The target is an EAL domain-containing protein from an Acidimicrobiales bacterium.

Target sequence: MKIDKSFVSEMHRRSEEFTIVRSMIDLGHNLGLKVVAEGVEHADDLQLLRRLGCDLAQGYHLARPLPVDELLGWLAAHEPSTILPRASM

Starting antibody Fv, numbered sequentially along each chain: VH: EVQLQESGPSLVKPSQTLSLTCSVTGDSITSNDWSWIRKFPGNKLEYMGYILKSGSTSYHPSLKSRISITRDTSKNQHYLQLSSVTTEDTATYYCANRGLDYWGEGTLVTVSA VL: DIVLTQSPATLSVTPGDSVSLSCRASQSVDVALHWYQQKSHESPRLLIKYAEILASGIPSRFSGSGSGTDFTLSINSVETEDFGMYFCQQDLSSPPTFGGGTKLEIK

Backbone model:
Amino acid sequence: MKIDKSFVSEMHRRSEEFTIVRSMIDLGHNLGLKVVAEGVEHADDLQLLRRLGCDLAQGYHLARPLPVDELLGWLAAHEPSTILPRASM
Amino acid sequence: EVQLQESGPSLVKPSQTLSLTCSVTGDSITSNDWSWIRKFPGNKLEYMGYILKSGSTSYHPSLKSRISITRDTSKNQHYLQLSSVTTEDTATYYCANRGLDYWGEGTLVTVSA
Amino acid sequence: DIVLTQSPATLSVTPGDSVSLSCRASQSVDVALHWYQQKSHESPRLLIKYAEILASGIPSRFSGSGSGTDFTLSINSVETEDFGMYFCQQDLSSPPTFGGGTKLEIK
């Protein structure tokens, strides 16, 4: 199950988008699915996704979705999104 | 970076309309949602309402009949109007973004005969 | 409206003490609970988003926890600049509401 970037980018600032993202995560999990958040560009949005139990996140110009905790760990070890991680090549 | 500044009269008479301006610099007002908050004597905060990027508004139910939040995109300003004020509307008025991570300096408005 | 009840109303402490401030919601606000600091003659300043996410530029001595109805703001080793008012705020349910505040003051 994928959450579109338009909801992800606004969820930190708008309660409607937050509620949609929360509901989609809960629905995906109730159906036994993994949930992927697309278009993650900011660390605080990624932290909120972890808090909500989102499974995977895709963004920062990385080619594939990563587990949310793994992407957080990658950001802690790396600078701005214009630099690709060497290990993911 | 986003900066907000409230302006308007500091004294308004009962039954009049309170009108305040929020001037925004460092961002376009059509790129965010914007809100008004007030702080009463005694440190009670009230979220008054907001205007969305689309121009749609949402207001605190207790204020709905008296409040209007509007904007002028050419001036990069948004506005609060509160009609039929009483002394109970005396407060410091703040403008902010909807997420409340950017606040203006606040302006004290006293409603007094 | 969701009522947020903050306790205690006043905390008197010495710099260096560690403190916890409570915020309780009348119904679940999930994790949509935020913390603000307001010092005399200043605007509110965001400290914590979504119960536990530290806002940009906020010292690591501040932390938050909780979900549902029971939330805590913790300050490890209070500094003189930390004295002032602390408010919790929810934005899950309309209208958004604030708590009544806790005053942190020097003993």
């Amino acid at each position: 199950m994928k959450i579109d970037k338009s909801f992800v980018s606004e969820m930190h600032r708008r309660s409607e988008e937050f509620t949609i993202v929360r509901s989609m995560i809960d629905l995906g999990h109730n159906l036994g699915l993994k949930v992927v958040a697309e278009g993650v560009e900011h660390a605080d949005d990624l932290q909120l996704l972890r808090r909500l139990g989102c499974d995977l996140a895709q963004g920062y110009h990385l080619a594939r979705p990563l587990p949310v905790d793994e992407l957080l760990g990658w950001l802690a070890a790396h600078e701005p999104s214009t630099i690709l991680p060497r290990a993911s090549m | 970076e986003v900066q907000l500044q409230e302006s308007g009269p500091s004294l308004v008479k009962p039954s009049q309309t309170l009108s305040l301006t929020c001037s925004v610099t460092g961002d376009s007002i059509t790129s965010n949602d914007w809100s008004w908050i007030r702080k009463f004597p005694g440190n009670k905060l009230e979220y008054m309402g907001y205007i969305l990027k689309s121009g749609s508004t949402s207001y605190h139910p207790s204020l709905k009949s008296r409040i209007s939040i509007t904007r002028d995109t050419s001036k990069n300003q948004h506005y609060l109007q509160l009609s039929s004020v009483t002394t109970e509307d005396t407060a410091t008025y703040y403008c902010a973004n909807r997420g409340l991570d950017y606040w203006g300096e606040g302006t004290l408005v006293t409603v007094s005969a | 409206d969701i009522v947020l009840t903050q306790s205690p109303a006043t905390l008197s402490v010495t710099p260096g003490d560690s403190v916890s401030l409570s915020c309780r919601a009348s119904q679940s606000v999930d994790v949509a609970l935020h913390w603000y600091q307001q010092k005399s003659h200043e605007s509110p300043r965001l400290l914590i988003k979504y119960a536990e996410i530290l806002a940009s530029g906020i010292p690591s001595r501040f932390s938050g926890s909780g979900s549902g109805t029971d939330f805590t703001l913790s300050i490890n080793s209070v500094e003189t600049e930390d004295f002032g008012m602390y408010f919790c705020q929810q934005d899950l349910s309309s209208p958004p509401t604030f708590g009544g505040g806790t005053k942190l003051e020097i003993k």

All structures and outcomes here were predicted rather than measured, and may not reflect real binding.

## Heavy G99S

Of the starting design and the heavy G99S mutant, the better predicted binder was the mutant. Glycine in CDR-H3 had made no steady contact, whereas serine rested against target R13, which probably explained the gain. This became the current lead.

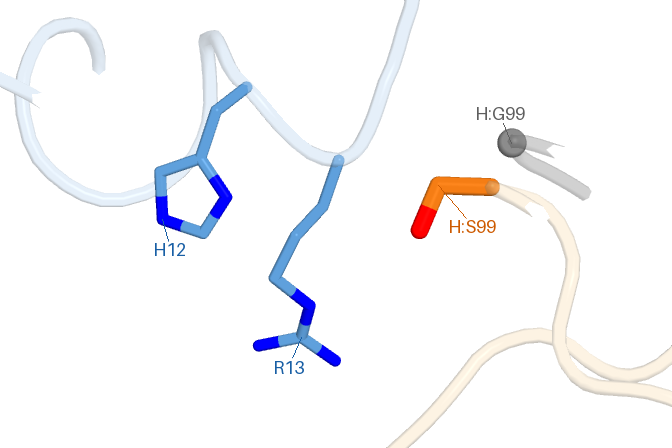
Heavy G99S beside target H12 and R13, with the old residue gray, the new orange and the target's blue. Dashes in these pictures mark polar contacts in a single prediction; the discussion ignores those that don't recur across predictions.

## Heavy D33T/light I53N

Predicted affinity fell sharply after heavy D33T/light I53N. Heavy D33 had formed a salt bridge with target R14, and light I53 had lain against target Q47 and L48. The mutant could not be placed reliably; losing the charge, the hydrophobic contact or both may have been responsible.

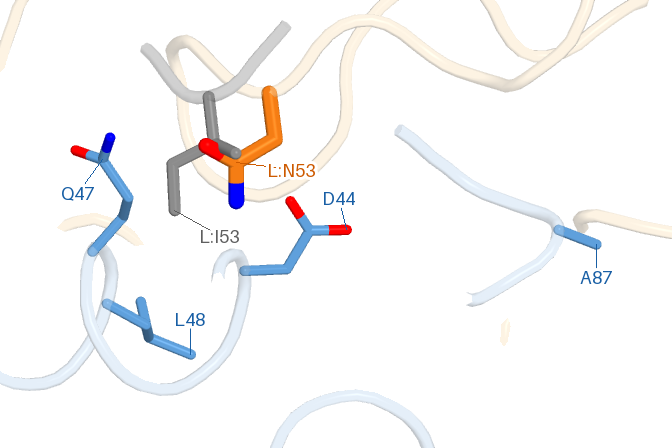
Light I53N with target D44, Q47, L48 and A87.

## Light V31G/L92K

With light V31G/L92K, interaction was expected to be strongly disfavoured. Both original side chains had touched target F18, and the valine also reached target R51. No convincing binding mode remained, plausibly because glycine and a charged lysine made poor surroundings for an aromatic ring.

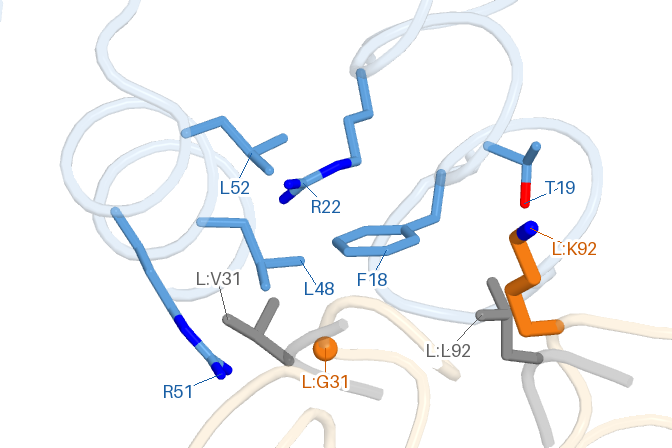
Light V31G/L92K with target F18, T19, R22, L48, R51 and L52.

## Heavy K53Y/light Y50K/L92R

Heavy K53Y/light Y50K/L92R was a large predicted loss for binding. Heavy K53 had paired with target E10, and light L92 had met target F18. Light Y50 had hydrogen-bonded to the target M11 backbone while nestling against target H12, F18 and L48. The new pose was uncertain, and no single mutation could be blamed.

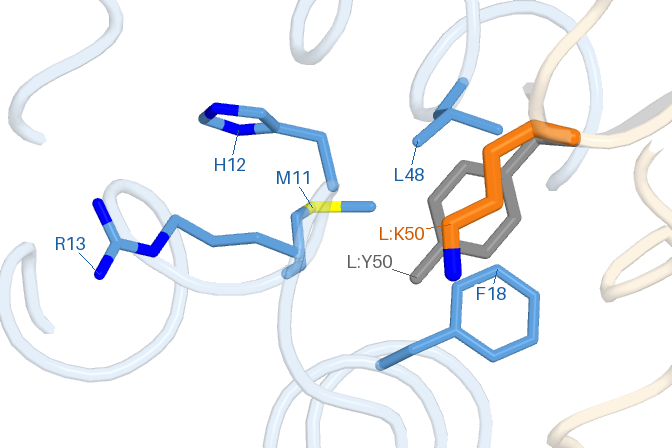
Light Y50K with target M11, H12, R13, F18 and L48.

## Heavy Y50W/light A51T/L92Q

Between the current lead and heavy Y50W/light A51T/L92Q, the lead was by far the better modelled binder. Heavy Y50 and light A51 had only grazed target E16 and R51, respectively. Polar glutamine may have suited target F18 less well than leucine, but without a dependable pose, crowding from the other mutations was also possible.

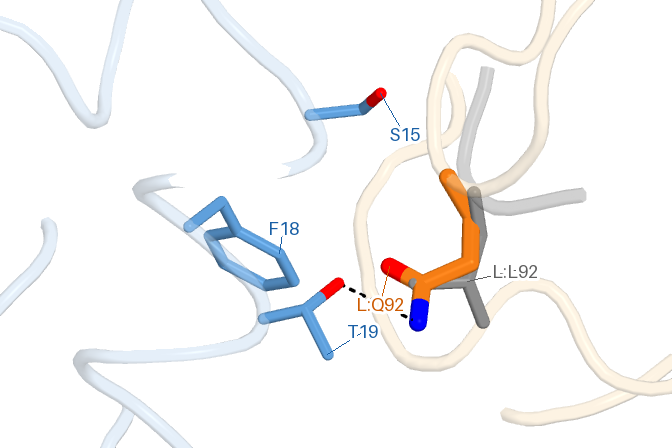
Light L92Q with target S15, F18 and T19.

## Heavy N32D/K53R

Computed affinity improved after heavy N32D/K53R. Heavy N32 had merely brushed target R13; aspartate formed a salt bridge with it, and neighbouring heavy S31 gained a backbone hydrogen bond to the same arginine. Heavy R53, like the lysine, paired with target E10 while sitting near the like charges of target R13 and R14. The new contacts centred on CDR-H1, though neither mutation was tested alone. Both joined the current lead.

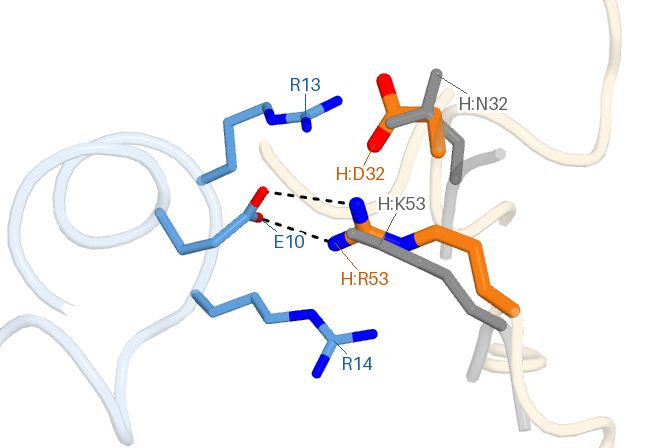
Heavy N32D/K53R with target E10, R13 and R14.

## Heavy S31E

Heavy S31E was predicted to leave the interaction essentially unaffected. The hydrogen bond to target R13 came from the backbone and survived, while the glutamate added no salt bridge. The current lead kept its serine.

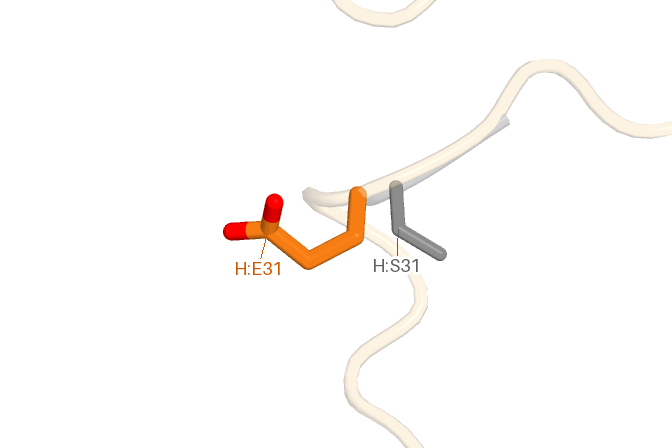
Heavy S31E, with no target residue near enough to draw.

## Heavy D32T/S99D

Heavy D32T/S99D was a major loss for computed binding. The salt bridge to target R13 moved from heavy position 32 to 99, with threonine hardly reaching the arginine. Heavy S31 also lost its hydrogen bond, and heavy R98 its salt bridge to target E16. Where the acid sat apparently mattered.

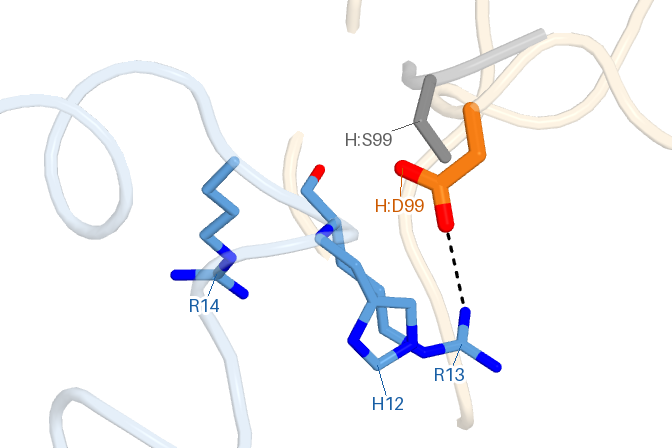
Heavy S99D with target H12, R13 and R14.

## Light D30W

Of light D30W and the current lead, the lead was expected to bind far better. The aspartate had formed a salt bridge with target R22, and the mutant had no trustworthy pose. The lost charge, tryptophan's bulk or both could have accounted for this.

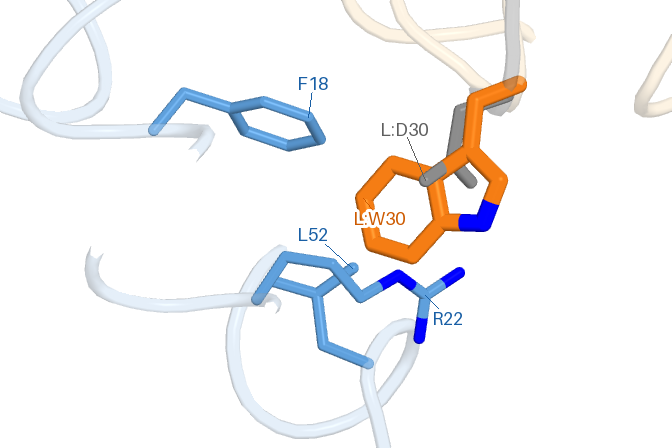
Light D30W overlaid on the earlier design's pose, with target F18, R22 and L52.

## Heavy S31K/R53K/S99G

Modelled affinity was greatly reduced after heavy S31K/R53K/S99G. Heavy K31 kept the backbone hydrogen bond and reached target M89, and heavy K53 still paired with target E10, but glycine gave up most of serine's contact with target R13. That loss and the extra positive charge near a basic patch may both have hurt.

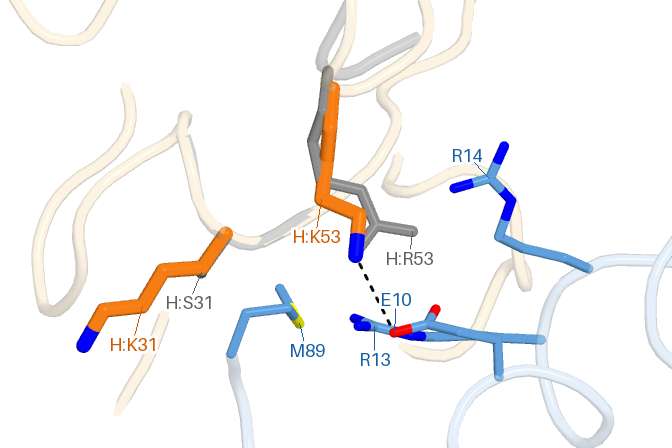
Heavy S31K/R53K with target E10, R13, R14 and M89.

## Heavy D33S/light K49R

Under heavy D33S/light K49R, the predicted interaction was heavily disfavoured. The pose shifted, and heavy position 33 traded its salt bridge with target R14 for a hydrogen bond to target E16. Light K49 had lacked a steady contact in the lead; arginine bonded to the target H12 backbone and touched target R13. Heavy R53 switched from target E10 to E17, and heavy S31 lost its hydrogen bond. The new contacts seemingly could not replace the old network.

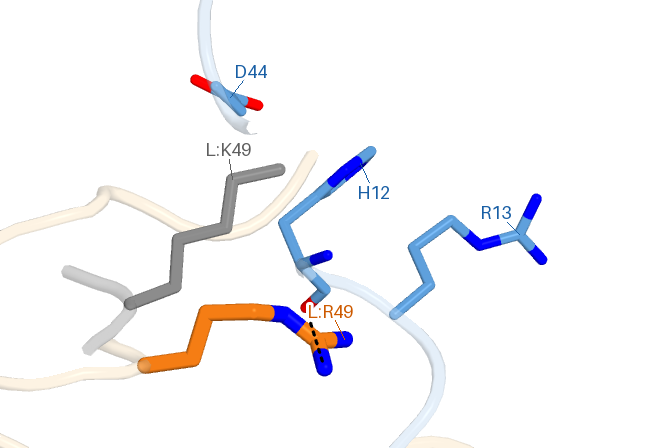
Light K49R with target H12, R13 and D44.

## Heavy S31I/light Y50V

Heavy S31I/light Y50V was a severe predicted loss for binding. No reliable pose emerged. Heavy S31 had bound target R13 through its backbone and had tolerated glutamate, so suspicion fell on light Y50V, which removed both ring and hydroxyl, though this pair could not settle it.

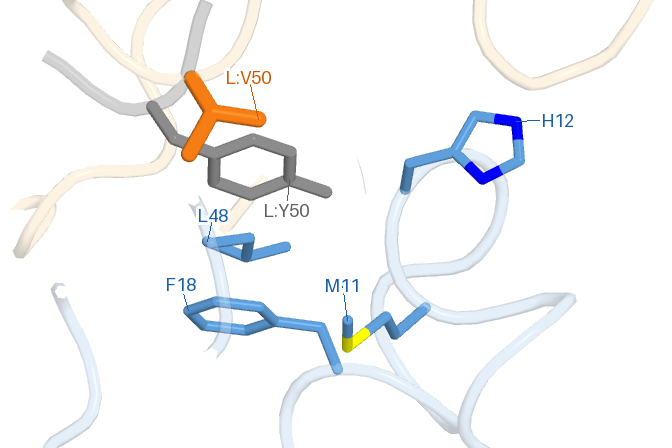
Light Y50V with target M11, H12, F18 and L48.

## Light Y50G

Against light Y50G, the current lead was much the better predicted binder. Glycine could supply neither the hydrogen bond to target M11 nor the packing against target H12, F18 and L48, and the complex became ill-defined. Here the tyrosine's importance was isolated.

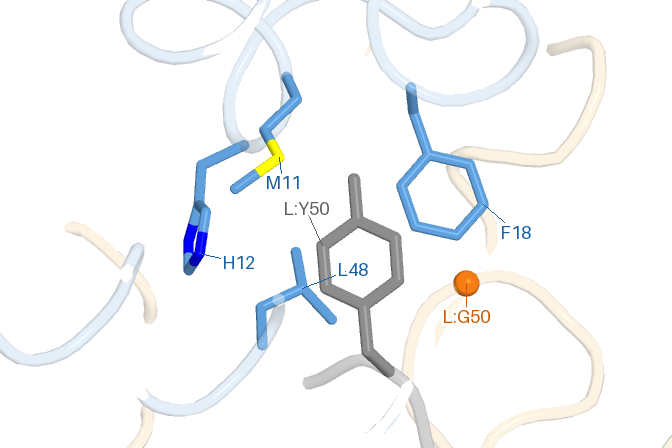
Light Y50G with target M11, H12, F18 and L48.

## Heavy S99G/light K49G

Expected affinity dropped steeply after heavy S99G/light K49G. Heavy position 99 again lost most of its contact with target R13, and the heavy S31 hydrogen bond disappeared. Neither residue at light position 49 made a steady contact, so any contribution there went unexplained.

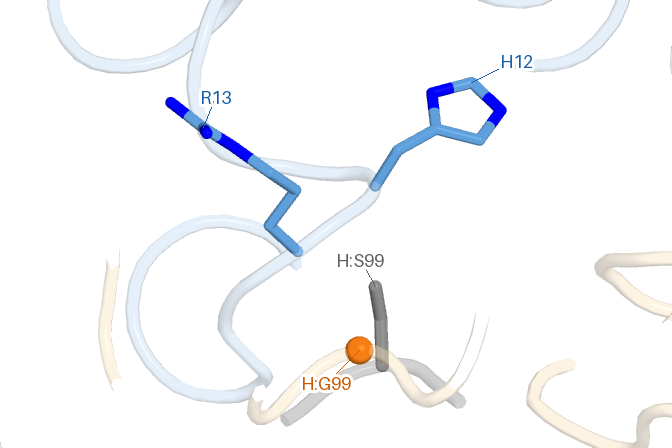
Heavy S99G with target H12 and R13.

## Heavy L52D/light A51L/D91S

With heavy L52D/light A51L/D91S, interaction was predicted to be favoured. Light L51 lay against target R51, which alanine had scarcely reached. Heavy position 52 still only skimmed target R14, while light position 91 lost its backbone hydrogen bond to target S15. Light K49 and I53 gained packing against target H12 and D44, respectively, while target R51 lost its packing with light E52 and its bond to the light G66 backbone. Better packing around CDR-L2 may have outweighed the losses, but no mutation was isolated. All three were kept.

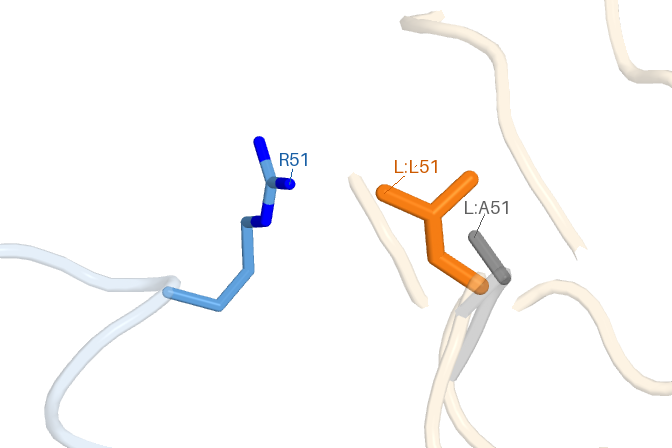
Light A51L with target R51.

## The resulting design

The best design combined heavy N32D/L52D/K53R/G99S with light A51L/D91S. It had a confidently modelled interface and was predicted to bind far better than the start.

Final sequence: VH: EVQLQESGPSLVKPSQTLSLTCSVTGDSITSDDWSWIRKFPGNKLEYMGYIDRSGSTSYHPSLKSRISITRDTSKNQHYLQLSSVTTEDTATYYCANRSLDYWGEGTLVTVSA VL: DIVLTQSPATLSVTPGDSVSLSCRASQSVDVALHWYQQKSHESPRLLIKYLEILASGIPSRFSGSGSGTDFTLSINSVETEDFGMYFCQQSLSSPPTFGGGTKLEIK

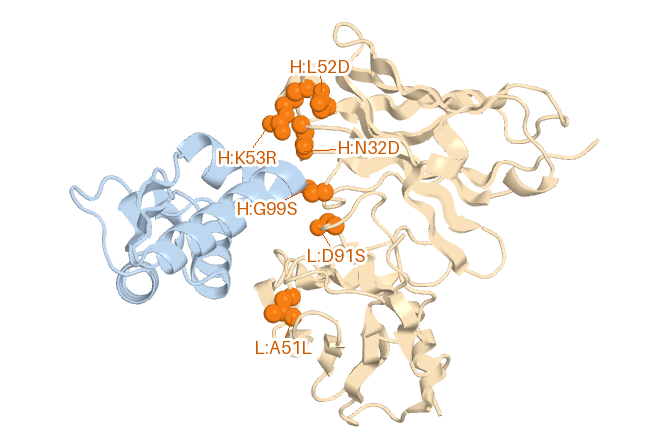
The final complex, with the target pale blue, the binder pale orange and mutated side chains as orange spheres.

## What the target wanted

The predictions favoured acids facing the target's arginines: heavy D32 at R13, heavy D33 at R14 and light D30 at R22. Serine suited heavy position 99, beside target R13. Basic heavy R53 and R98 met target E10 and E16, and light K49 and E52 paired with target D44 and R51, though none of these pairings was tested alone.

The hydrophobic patch around target F18 and L48 favoured tyrosine at light position 50, supported by aliphatic light V31, I53 and L92, with light L51 against nearby target R51. The changes to avoid were stripping that tyrosine or putting a bulky aromatic at light position 30. Judging from combined mutations, it was also risky to remove or relocate the CDR-H1 acids, return heavy position 99 to glycine, or make the aliphatic contacts polar or charged.